Fitting a nanobody to a DUF4276 family protein

How does a binder grip a surface built largely from small side chains? The site on this bacterial DUF4276 family protein spans two helices and the strand and loop beside them, mixing alanines and larger hydrophobic residues with scattered charges. A partner has to cover the greasy parts without leaving polar groups unsatisfied. Every structure and outcome here is a computed prediction, untested in any assay.

The target sequence: MKVLIIPEDQELDRYVLKPVVERLFAELARPARIDVLPEPRLRGSSQALDPQTIAAIVRDNPMTDLFLLIVDRDCDRDAHVSKLAARVAEHPDKLIGCLAVEEVECWLLALSDTLPASWREIREHCDPKERYVEPFLAARGSSSPGRGRKAAMRELAGNWRRLVSRCPEIQELSTRIASWLGAREH

The starting nanobody, our first working design: QVQLVESGGGLVQAGGSLRLSCAASGITFSRYVMGWYRQAPGKERELVAGILLRGNIAYYADSVKGRFTISRDNAKNTVYLQMNSLKPEDTAVYYCAARDQYSPVNAYWGQGTQVTVSS

A model of the two together, with the target as the first chain:
Amino acid sequence: MKVLIIPEDQELDRYVLKPVVERLFAELARPARIDVLPEPRLRGSSQALDPQTIAAIVRDNPMTDLFLLIVDRDCDRDAHVSKLAARVAEHPDKLIGCLAVEEVECWLLALSDTLPASWREIREHCDPKERYVEPFLAARGSSSPGRGRKAAMRELAGNWRRLVSRCPEIQELSTRIASWLGAREH
Amino acid sequence: QVQLVESGGGLVQAGGSLRLSCAASGITFSRYVMGWYRQAPGKERELVAGILLRGNIAYYADSVKGRFTISRDNAKNTVYLQMNSLKPEDTAVYYCAARDQYSPVNAYWGQGTQVTVSS
Repeated sequence: MKVLIIPEDQELDRYVLKPVVERLFAELARPARIDVLPEPRLRGSSQALDPQTIAAIVRDNPMTDLFLLIVDRDCDRDAHVSKLAARVAEHPDKLIGCLAVEEVECWLLALSDTLPASWREIREHCDPKERYVEPFLAARGSSSPGRGRKAAMRELAGNWRRLVSRCPEIQELSTRIASWLGAREH
Repeated sequence: QVQLVESGGGLVQAGGSLRLSCAASGITFSRYVMGWYRQAPGKERELVAGILLRGNIAYYADSVKGRFTISRDNAKNTVYLQMNSLKPEDTAVYYCAARDQYSPVNAYWGQGTQVTVSS
């Protein structure tokens, strides 16, 4: 089956989201072709949560079995919760949502046994990408694709349990995908 | 132990009105998208209406738009379906369902209540 990830920013988020979703389907023992939305270019949450933009993506990708709309919660940028829920409701059988807390880039930090602050502080911070993630990547040498994100995500293979423990939104996403897969097997 | 219990079904003449209720227990009701589905004999179950967590957004099947209204009262853990201008084609078992707001798959289902619309 074919799965399409809809992120806020394809250029950077792909290096985090694609390997996480691939591992998630491997943990479910369900083979899937996992890709990140190639077009249109999305420029942040306002486009990724726009109802006409999502409707066009679903319409224009008829061979896709499942869309995963994964966006940042952004510390109560207050419409994200409701907008994501509305997009799911508008596309029955096709669309599952996930809010990353507080930004997808925090999933990189969740793999590490060495953190720049307590995990609670990182999870509660409104700008964790700029405050914690970018310095973390810079300290590790950021020449790999995604400004170091691709290399940092190599830690996923050995640290899946740590990631899921630290980021409960990933387990929630796994549960939604498992339920969706079960409904299709009917 | 999650329970969704429908009530308010019955026999009604065409053109009449009926109000369905669904009382929820065992969940944090305000965190679920609630929906009404129906299944007529020999047909597949279909969506009738759904309502998001705060009740500010509702959506409807084309066949019921303008005739049916979904609403919710989070203080009473209850979702309602007001059905006006009823037609014989609305005859079905009506089910209440609850889903996570970010999943299209309902996690919980009620037992159903029969609605019969006579000509």

Numbering runs sequentially along each chain, without an antibody scheme. Edits are always to the nanobody, and each round is compared with the working design, the best so far.

What do Asp100→Tyr and Tyr102→Phe do in CDR3? Asp100 forms a salt bridge with the target's Arg176, while Tyr102 lies among target Leu84, Ala85, Gly97, Leu99 and Arg176, hydrogen bonding to the backbones of Val81 and Gly97. Predicted binding is sharply reduced, and the model cannot place the nanobody reliably. Losing the charge pair may matter, but the two edits cannot be separated.

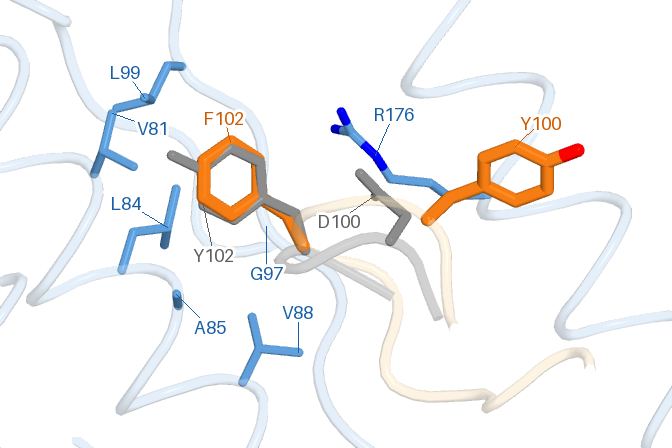
Asp100→Tyr and Tyr102→Phe near target Val81, Leu84 and Arg176, with old side chains gray, new ones orange and target residues blue. Throughout, dashed lines are the polar contacts of just the one model drawn; some don't hold up in repeat predictions, and the text doesn't count them.

How about Gln101→Phe with Pro104→Ile? These CDR3 residues touch the target at Ala85 and at Pro92 and Ile96, respectively. The pair is predicted to be very damaging. No dependable complex emerges, so added bulk and altered loop shape are only suspects.

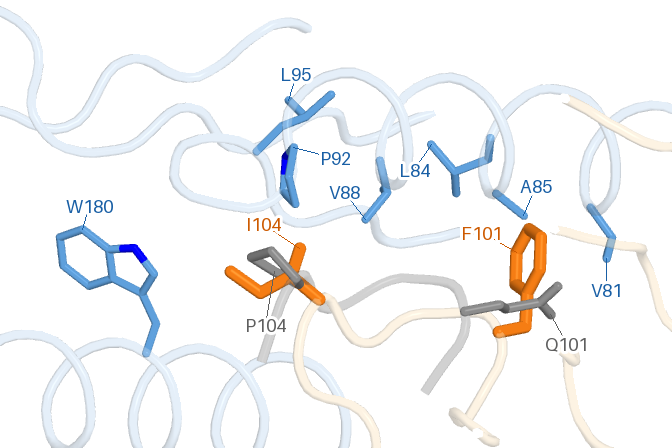
Gln101→Phe and Pro104→Ile near target Ala85, Val88 and Pro92.

What happens with Val105→Ala? This CDR3 valine rests against target Ser179, Trp180 and Ala183. The variant is far less likely to bind, by the model, and its placement is uncertain. Trimming two methyl groups may remove support that this particular design needs.

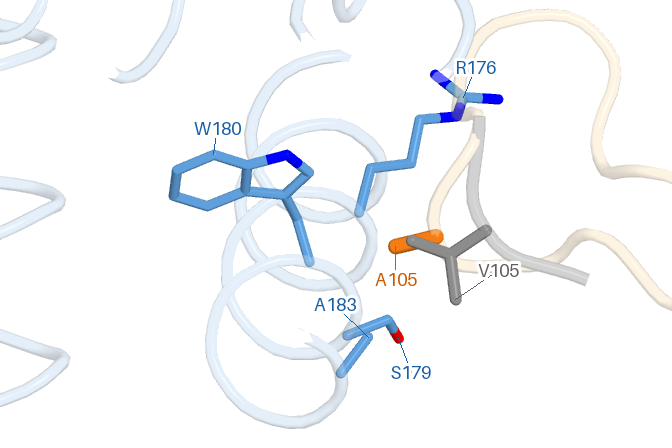
Val105→Ala beside target Ser179, Trp180 and Ala183.

What is the effect of Tyr59→Phe in CDR2? The tyrosine leans on the target's Ala89. Predicted affinity falls. Phenylalanine keeps that contact, but the nanobody's Tyr102 loses its hydrogen bond to target Val81. The local contacts do not explain the decline.

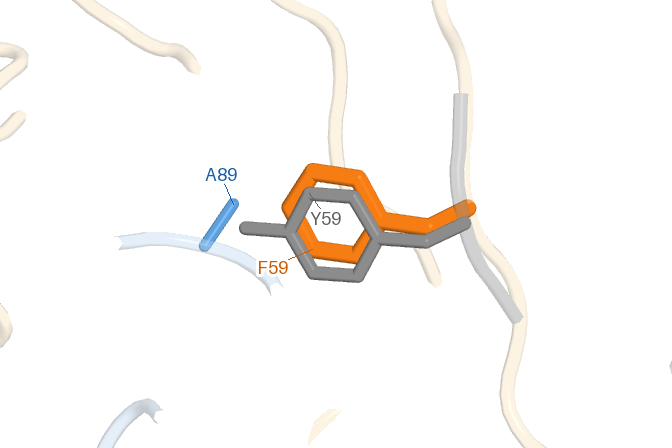
Tyr59→Phe beside target Ala89.

How does Pro104→Ile fare alone? The proline meets target Pro92 and Ile96. The result is far inferior by the score, with no trustworthy binding geometry. This edit is thus enough to cause a large decline without Gln101→Phe, perhaps because isoleucine fits the available space poorly.

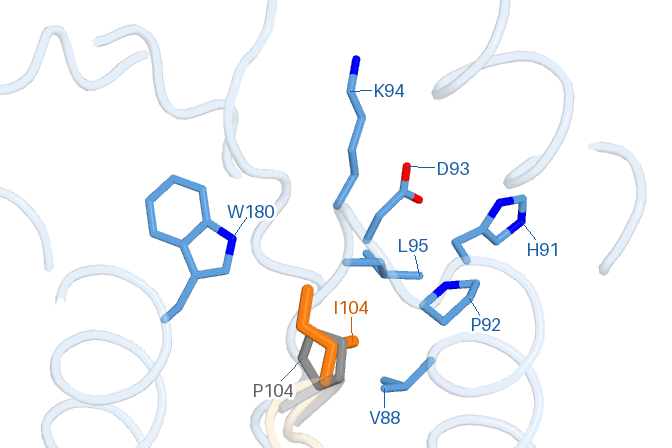
Pro104→Ile near target Pro92, Leu95 and Trp180.

What follows from Leu52→Phe and Ile57→Pro in CDR2? Leu52 covers target Ala85 and Ala86, and Ile57 just grazes Ala86. Predicted affinity falls steeply, and the model settles on no clear arrangement. A larger ring could crowd the helix, or proline could distort the loop. The starting nanobody remains the working design.

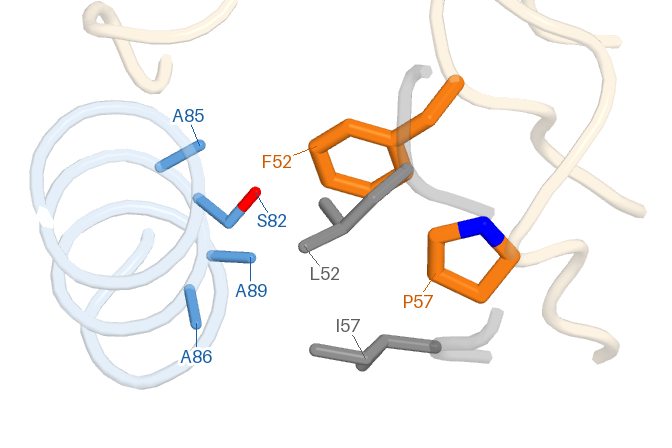
Leu52→Phe and Ile57→Pro near target Ser82, Ala85 and Ala86.

What if Tyr59→Phe and Val105→Ala come together? The old residues touch target Ala89 and the Ser179, Trp180 and Ala183 patch, respectively. Predicted binding is improved, and both edits enter the working design. Phe59 now spans target Ala85, Ala86 and Ala89, while Ala105 retains Ser179 and Trp180. In the nanobody framework, Tyr37 gains a hydrogen bond to the backbone of target Ala89, and Leu47 contacts the same residue. Nanobody Pro104 reaches target Trp180, although Leu52 and Gln101 give up close contact with target Ala85, and the Tyr102 bond to target Val81 disappears. Each edit was unfavorable alone, so together they probably let the nanobody sit differently.

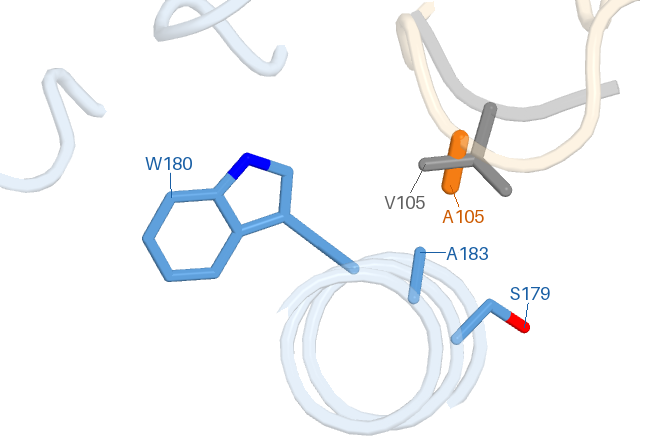
Val105→Ala against target Ser179, Trp180 and Ala183.

What comes of Arg54→Lys in CDR2 and Asn106→Gly in CDR3? Arg54 has no lasting contact with the target, and Asn106 only brushes its Ser179 and Ala183. The pair is predicted to be advantageous and is carried forward. Neither new residue steadily touches the target, so contacts offer no explanation, though glycine might ease the loop's bend.

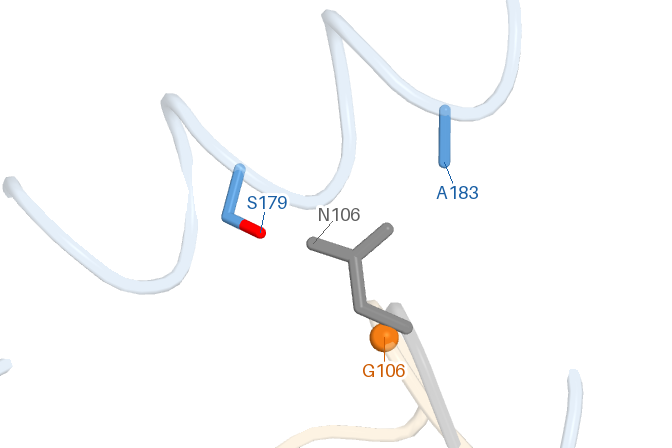
Asn106→Gly near target Ser179 and Ala183.

How do Ile57→Arg and the reversion Phe59→Tyr perform? Ile57 now sits against target Asp78, and Phe59 covers Ala85, Ala86 and Ala89. Predicted binding is greatly reduced. Arg57 touches target Asp78 and Ser82 without forming a salt bridge, Tyr59 keeps the alanines, and nanobody Pro104 loses target Trp180. The restored hydroxyl may disturb the new seating, but arginine could equally be responsible.

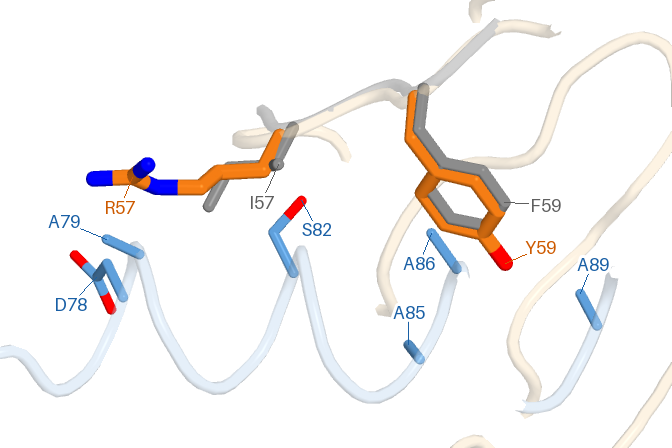
Ile57→Arg and Phe59→Tyr near target Asp78, Ser82, Ala85 and Ala89.

What about Arg31→Asp, Phe59→Tyr, Gln101→Glu and Ala105→Pro together? Arg31, in CDR1, has no stable target contact. Phe59 covers the target's alanine patch, Gln101 skims its Val81, Ala85 and Val88, and Ala105 meets its Ser179 and Trp180. This design is much less likely to bind, by the model, which finds no convincing placement. New negative charges and changes to both previously paired positions leave the cause open.

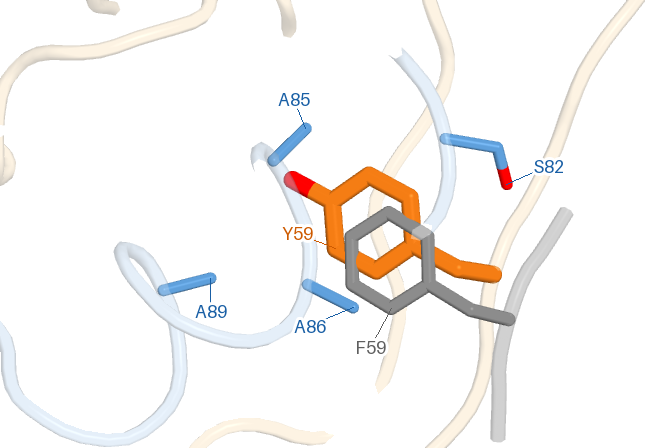
Phe59→Tyr near target Ala85, Ala86 and Ala89.

Where do Tyr102→Phe and Pro104→Ser lead? Tyr102 occupies the hollow around target Leu84 and Leu99, and Pro104 touches target Pro92, Asp93 and Trp180. The variant is inferior by the score. Phe102 preserves the old contacts and adds target Val81, and nanobody Arg99 gains contacts with target Ala85 and Ala89. Ser104, however, keeps only target Pro92, making the small polar serine the more plausible liability.

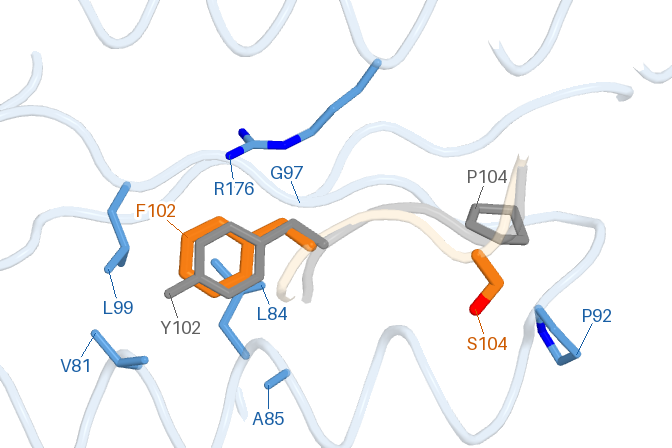
Tyr102→Phe and Pro104→Ser near target Leu84, Pro92 and Leu99.

What does Asp100→Ala do by itself? The aspartate pairs with the target's Arg176. Predicted affinity falls a long way. Alanine makes no steady contact, and nanobody Leu52 loses target Ser82, while Pro104 picks up target Leu95 and Ile96. The salt bridge appears to be an anchor that this extra packing cannot replace, consistent with the earlier tyrosine result.

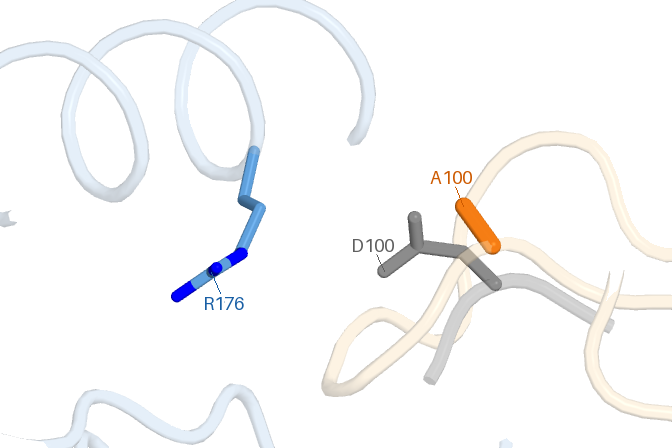
Asp100→Ala beside target Arg176.

And Ile57→Leu, which moves a branch along the side chain? Isoleucine rests on target Asp78. The variant is superior by the score and becomes the working design. Leucine touches the same residue, and nanobody Leu52 loses target Ser82, so the contacts leave the gain unexplained. Removing a branch beside the backbone may relax CDR2.

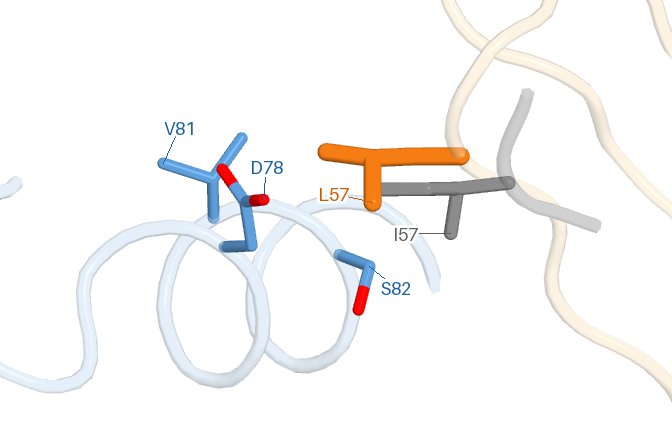
Ile57→Leu near target Asp78, Val81 and Ser82.

How do Leu57→Gly, Arg99→Ala, Tyr102→Phe and Pro104→Val combine? Leu57 touches target Asp78, while Arg99 in CDR3 hydrogen bonds to the backbone of target Val88 and contacts Pro92. Tyr102 fills its hollow, and Pro104 meets target Pro92, Asp93 and Trp180. Predicted binding is improved, and all four edits are kept. Gly57 and Ala99 make no steady contacts, but Phe102 adds target Val81 and Val104 lies against target Val88 and Pro92. Nanobody Leu52 regains target Ser82, while Ala105 loses target Ser179. Closer hydrophobic packing may outweigh the losses, though no single edit can take the credit.

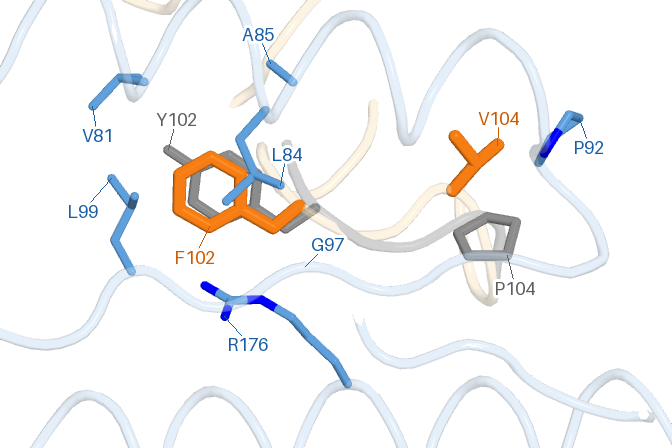
Tyr102→Phe and Pro104→Val near target Val81, Leu84, Pro92 and Leu99.

What changes with Gly57→Lys and Phe102→Leu? Gly57 stays clear of the target, whereas Phe102 touches its Val81, Leu84, Ala85, Gly97, Leu99 and Arg176. The pair is predicted to be damaging. Lys57 reaches target Ser82, and nanobody Leu52 loses target Val81. Leu102 keeps the backbone bond to target Gly97 and gains Cys98, but lets go of Val81, Ala85 and Leu99. Leucine probably fills the hollow less well than a ring, although lysine may contribute.

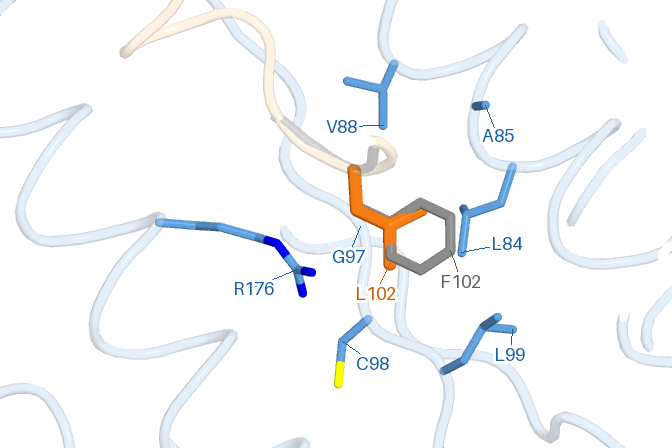
Phe102→Leu among target Leu84, Gly97, Cys98 and Leu99.

What results from Leu52→Phe, Asn56→Asp, Val104→Thr and Gly106→Ile? Leu52 contacts target Val81 and Ser82, and Val104 meets target Val88 and Pro92. Asn56 in CDR2 and Gly106 lightly touch target Asp78 and Ala183, respectively. Predicted binding is heavily reduced. The nanobody shifts, and its Tyr37 and Leu47 lose their hold around target Ala89. Phe52 and Asp56 have no steady contacts, Ile106 grazes target Ser179, and Thr104 trades target Val88 for a hydrogen bond to the backbone of Asp93. Crowding, or repulsion between nanobody Asp56 and target Asp78, could drive the shift.

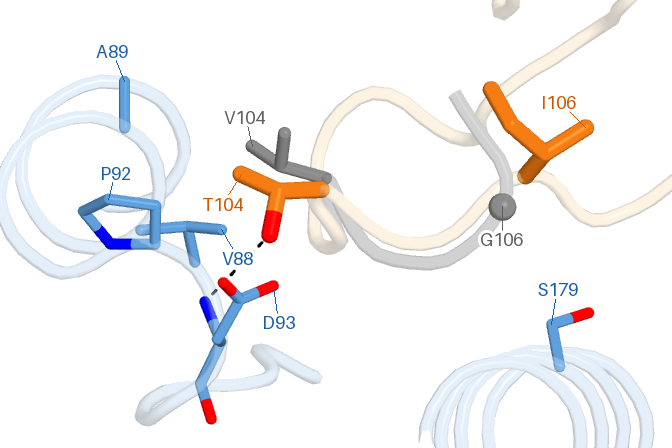
Val104→Thr and Gly106→Ile near target Val88, Pro92, Asp93 and Ser179.

The best design overall comes from the fourteenth round. It carries Arg54→Lys, Ile57→Gly, Tyr59→Phe, Arg99→Ala, Tyr102→Phe, Pro104→Val, Val105→Ala and Asn106→Gly. Its interface is confidently modelled, and it is far more likely to bind than the start, by the model.

Its sequence: QVQLVESGGGLVQAGGSLRLSCAASGITFSRYVMGWYRQAPGKERELVAGILLKGNGAFYADSVKGRFTISRDNAKNTVYLQMNSLKPEDTAVYYCAAADQFSVAGAYWGQGTQVTVSS

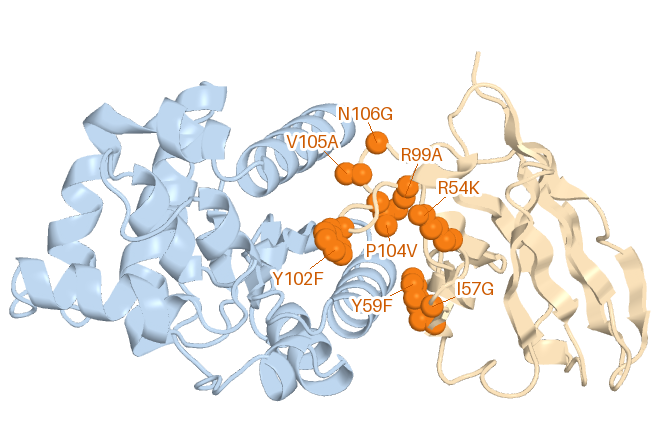
The final complex, with the target pale blue, the nanobody pale orange and side chains that differ from the start as orange spheres.

What does this target want from a binder? In CDR3, the predictions favor aspartate at 100, facing target Arg176, and an aromatic ring at 102, filling the hollow beside Leu84 and Leu99 while its backbone bonds to Gly97. A compact hydrophobic residue, proline or valine, suits 104 beside target Pro92. Phe59 over the target's alanines and Ala105 against its Trp180 are favored as a pair. Nanobody Leu52 covers target Val81 and Ser82, and the framework helps too, with Tyr37 and Leu47 at target Ala89 and Arg45 forming a salt bridge to target Asp93.

The clearest predicted hazards are removing the acid at 100 and, in the starting background, placing isoleucine at 104 or making either paired edit alone. Phenylalanine at 52, positive charge at 57, leucine at 102 and polar residues at 104 also look best avoided, though each was tried only alongside other edits.